Mutations in a minibinder against a bacterial anti-sigma factor antagonist

A serine at the start of a helix marked the site on the target, a bacterial anti-sigma factor antagonist, beside a surface rich in leucines. The starting binder had 68 residues in three helices. All structures and binding effects described here were computed and would need experiments to confirm them.

Target sequence: MTLLSEPCDDGITIVRMDGRLDLVTAAQVKQQLTELVASGHRRLIFDLDRVSFVDSSGLGALISGLKVARQAGGDLRIARANQQVRTLLNLTMLERVLRPYETLEEARAGYSQIVAD

Starting binder sequence: SPEESEAEALLRVLYFPEGEEAAEATPEEAAEAFRRFKRQVREWGLTPEERRRVEEAVDSLERAWRER

That serine, target S56, met binder F37 and Q40. Binder W44 lay against target L59, G60 and I63, while binder L46 covered target L94 and V97. Each variant was made from the working design, the best one up to that point.

With V13→S and F16→W, the target was predicted to find the binder a tighter partner. Binder V13 had rested against target F53, D55 and L88. The serine kept L88 and added a hydrogen bond to target Q84 and a backbone-to-backbone bond with S56, while binder Q40 gained a bond to target S57. A small polar residue may suit this edge, although position 16, which made no steady contact, could have contributed indirectly. Both mutations were carried forward.

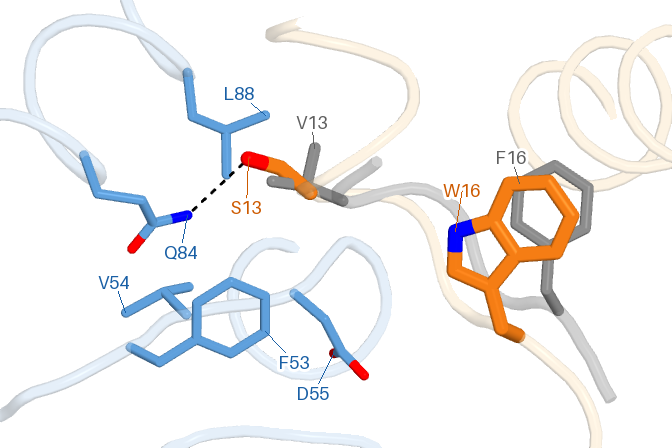
V13→S and F16→W, with old side chains gray, new ones orange, and target F53, D55, Q84 and L88 blue. Throughout, dashed lines are the polar contacts of just the one model drawn; the description keeps to bonds found in a majority of the models.

Introducing E6→V, A9→F, Y15→I and E50→K was expected to weaken binding greatly. The variant could not be placed reliably on the target. Binder Y15 had contacted target L23 and S56, and binder E50 had formed a salt bridge with target K67, which a lysine would probably repel.

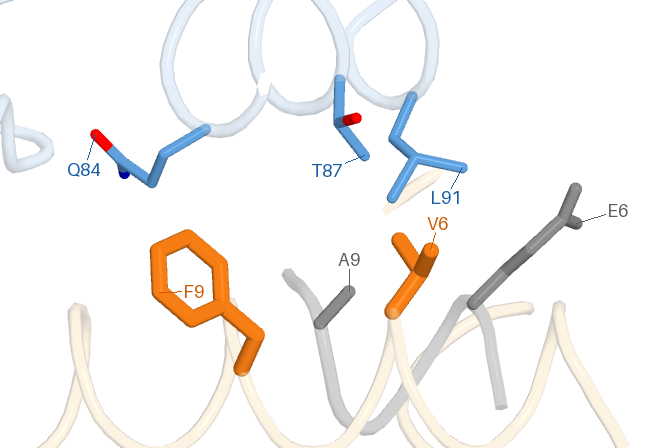
A9→F and E6→V with target Q84, T87 and L91.

The variant with E6→R and S60→R was modelled as strongly affinity-lowering. Binder R6 lay against target L91 as the glutamate had, position 60 still had no steady partner, and binder L61 settled onto target L91. These contacts did not explain the loss.

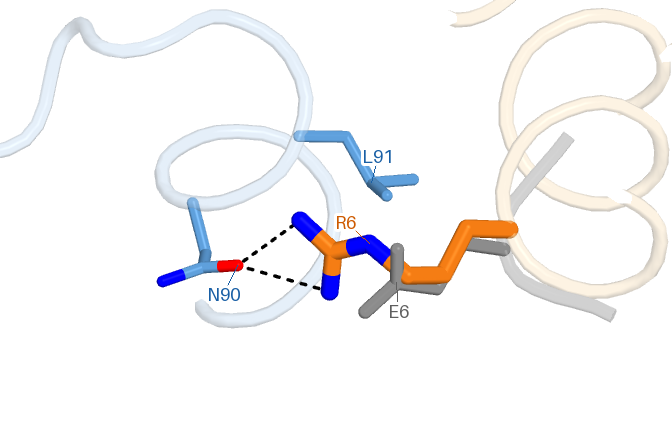
E6→R with target N90 and L91.

Against the working design, E6→R with V54→T was predicted to leave binding about unchanged. Binder R6 added a hydrogen bond to target N90, and binder R53 reached target M93. The threonine stayed against target T92 and bonded to its backbone, but lost the valine's contact with target L94. Gains and losses may have cancelled, and the pair was not adopted.

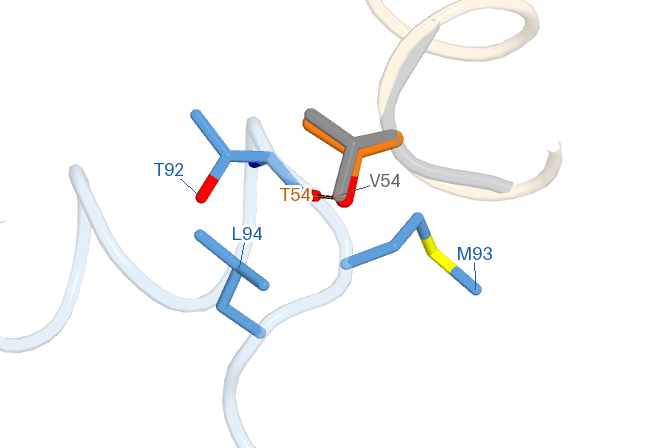
V54→T with target T92, M93 and L94.

Due to L10→K and F37→Y, the computed interaction was severely undermined, and no dependable complex emerged. Binder L10 had grazed target L88, L91 and T92, and binder F37 had lain against S56 and T92. Burying a charge and a hydroxyl in this largely nonpolar region may have been costly.

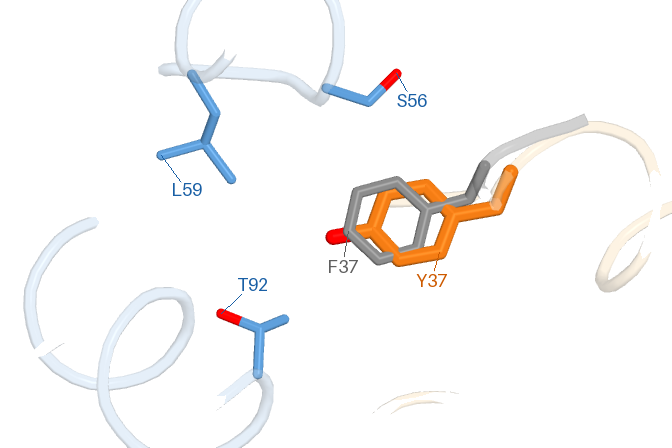
F37→Y with target S56, L59 and T92.

With S13→D and L14→I, the target was predicted to find the binder a much looser partner. The binding geometry was uncertain. Aspartate may have fitted poorly where binder S13 had bonded to target S56 and Q84, near the acidic D55. Branching at binder position 14, which had only brushed target S56, could also have strained the loop.

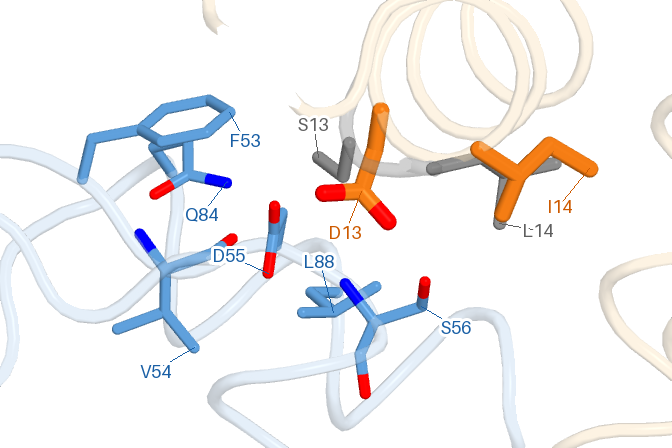
S13→D and L14→I with target D55, S56, Q84 and L88.

Introducing F37→V and V54→M was expected to weaken binding sharply, and left no trustworthy placement. Both original binder residues had contacted target T92, so shrinking one and lengthening the other may have spoiled the fit around it.

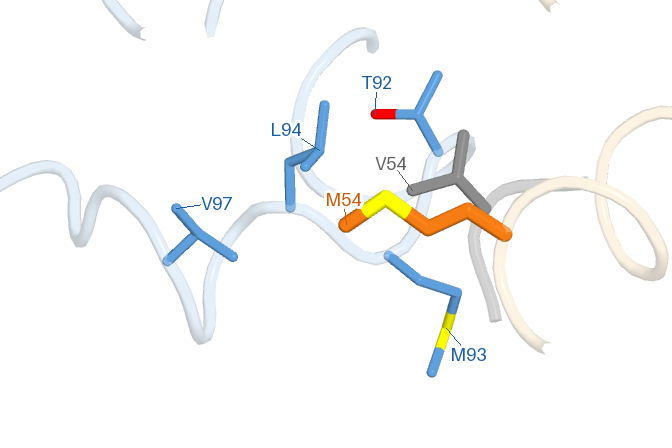
V54→M, overlaid on the earlier design's pose, with target T92, M93, L94 and V97.

The variant with E6→K, L10→F, S13→T and F37→W was modelled as strongly affinity-lowering. Binder K6 kept target L91, F10 pressed against target L91 and T92, and W37 added target L59 and L88. However, binder T13 lacked the backbone bond with target S56, and binder L46 lost target L94. The extra bulk may have displaced more useful contacts.

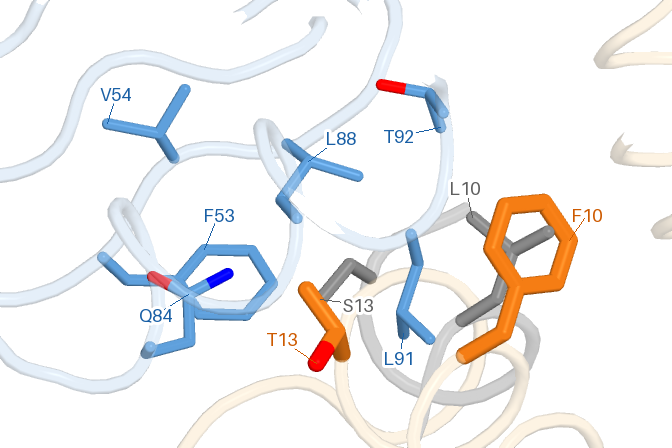
S13→T and L10→F with target Q84, L88, L91 and T92.

Against the working design, Y15→W with L46→Y was predicted to give a far poorer binder, with no reliable bound arrangement. Binder Y15 had rested on target L23, and binder L46 on target L94 and V97. Either larger ring may have crowded these surfaces.

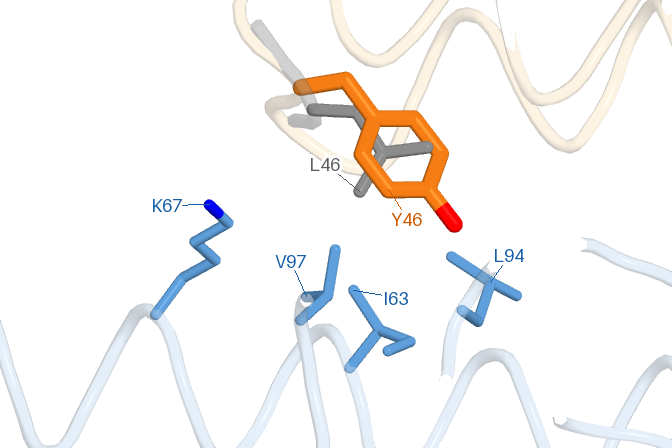
L46→Y, overlaid on the earlier design's pose, with target I63, K67, L94 and V97.

Due to E6→K and L10→M, the computed interaction was greatly undermined. Binder K6 retained target L91, and M10 engaged target L91 and T92 more fully than the leucine had. Nothing in these contacts accounted for the decline.

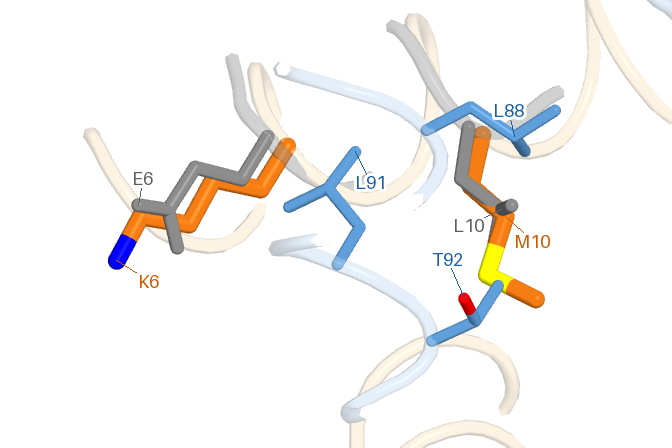
L10→M and E6→K with target L88, L91 and T92.

With S13→V and R53→I, the binder became a much looser predicted partner. The isoleucine removed a positive charge near target R96 and touched M93, and binder P17 gained a backbone bond to target R20. Yet binder V13 kept only target L88, and binder V54 lost target T92. Losing the serine's bonds to target S56 and Q84 plausibly outweighed the gains.

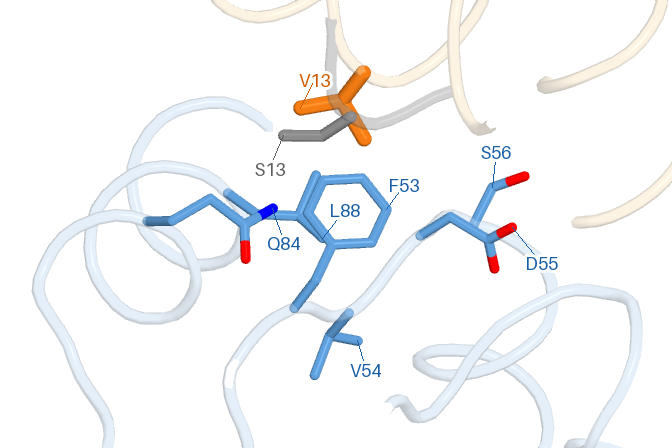
S13→V with target S56, Q84 and L88.

Introducing E6→V, L14→E, Q40→A and L61→D was expected to weaken binding greatly, and the complex was poorly defined. Alanine could not reproduce the side-chain hydrogen bonding of binder Q40, which had engaged target S56 and S57. The aspartate would also have put a charge near nonpolar target L91.

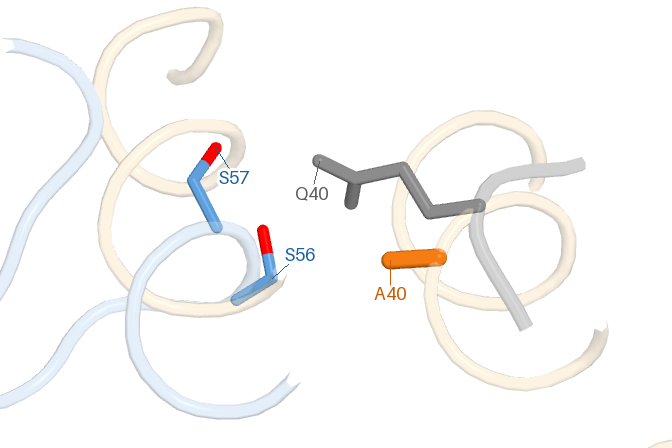
Q40→A, overlaid on the earlier design's pose, with target S56 and S57.

The variant with S13→D, Y15→F, E50→R and V54→I was modelled as strongly affinity-lowering. Like the earlier D13 variant, it could not be positioned with confidence. Disturbed bonding at binder position 13 and charge reversal opposite target K67 were both possible causes.

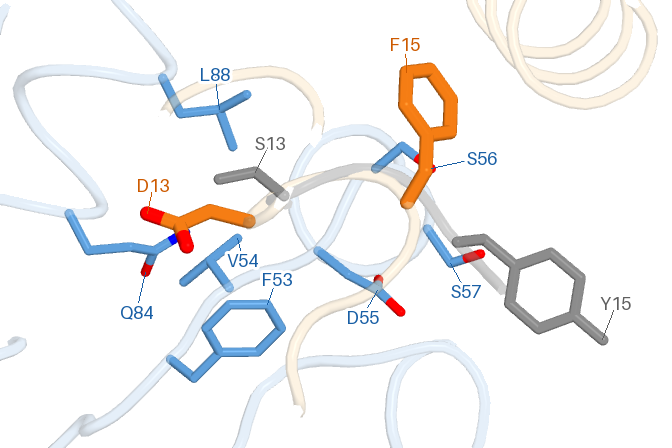
S13→D and Y15→F, overlaid on the earlier design's pose, with target D55, S56, S57 and Q84.

Against the working design, A9→Q, F37→H, Q40→L and V54→L were predicted to give a far poorer binder, whose placement was unresolved. Beside target S56, a nonpolar ring had become polar and a hydrogen-bonding amide nonpolar, which may have mismatched both contacts. The effects of the other two mutations could not be separated from these.

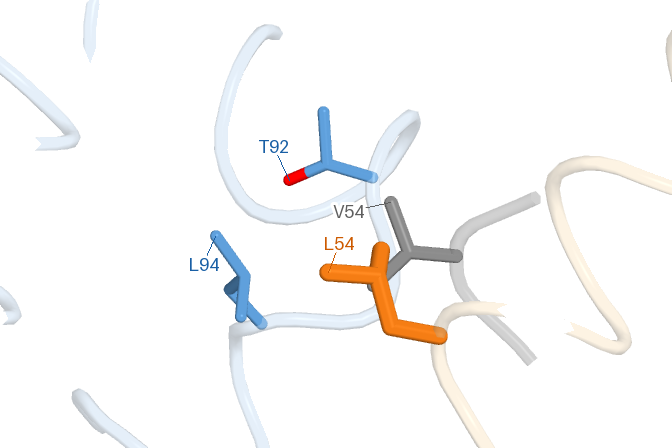
V54→L with target T92 and L94.

Due to S13→L, Y15→L, K38→R and R53→V, the computed interaction was severely undermined. Binder L13 kept target L88 but neither hydrogen bond, L15 lost target L23 and S56, and position 38 still made no steady contact. Binder Q40 also lost target S57. New packing between binder V53 and target M93 apparently did not compensate.

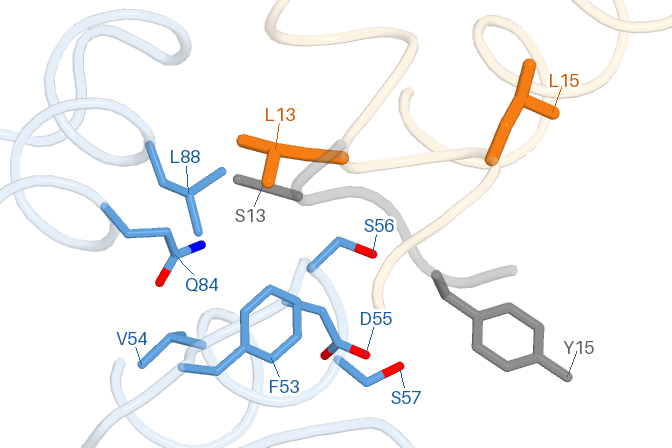
S13→L and Y15→L with target D55, S56, S57, Q84 and L88.

With E6→R, W16→L, E20→V and V54→T, the target was predicted to find the binder a far tighter partner. Binder R6 again bonded to target N90, and T54 again traded target L94 for a bond to the T92 backbone. In addition, binder Y15 now lay against target D55 and hydrogen-bonded to it and to the S57 backbone. Since E6→R and V54→T by themselves had changed little, one or both loop mutations probably mattered, perhaps by repositioning Y15, although neither made steady target contact. All four were retained.

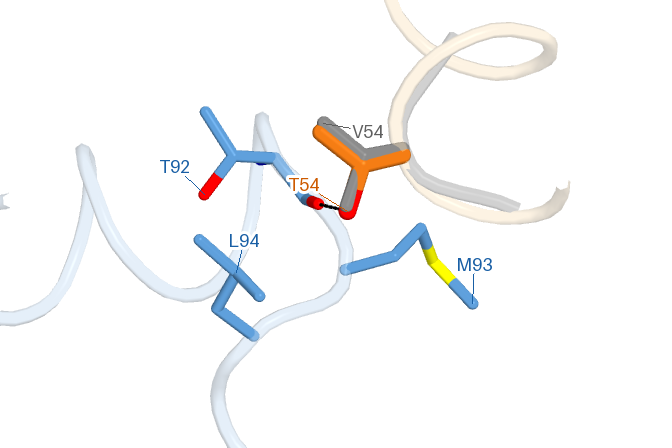
V54→T with target T92, M93 and L94.

This variant was the best overall and was predicted to bind far better than the start, from which it differed by E6→R, V13→S, F16→L, E20→V and V54→T.

Final binder sequence: SPEESRAEALLRSLYLPEGVEAAEATPEEAAEAFRRFKRQVREWGLTPEERRRTEEAVDSLERAWRER

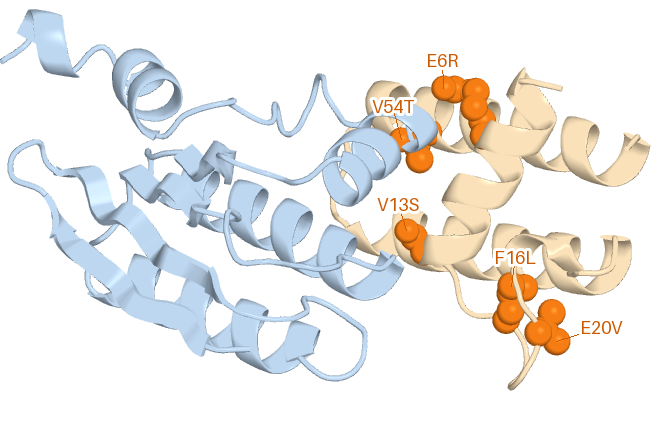
The final complex, with the target pale blue, the binder pale orange and side chains that differ from the start as orange spheres.

The predictions favored a nonpolar core edged with hydrogen bonds. The core used binder F37 against target S56 and T92, W44 against target L59, G60 and I63, L46 against target I63 and L94, and L61 against target L91. Around target D55, S56, S57 and Q84, the favored binder offered a small hydroxyl at position 13, tyrosine at 15 and an amide at 40. Binder R6 and T54 supplied bonds to target N90 and T92, but brought a predicted gain only alongside L16 and V20 in the loop. Disfavored variants replaced binder S13, Y15, F37 or Q40, put bulk or charge at position 10, or placed a positive residue opposite target K67. Because mutations always came in groups, those cautions remained inferences, but added nonpolar contact repeatedly failed to make up for lost hydrogen bonds around target S56.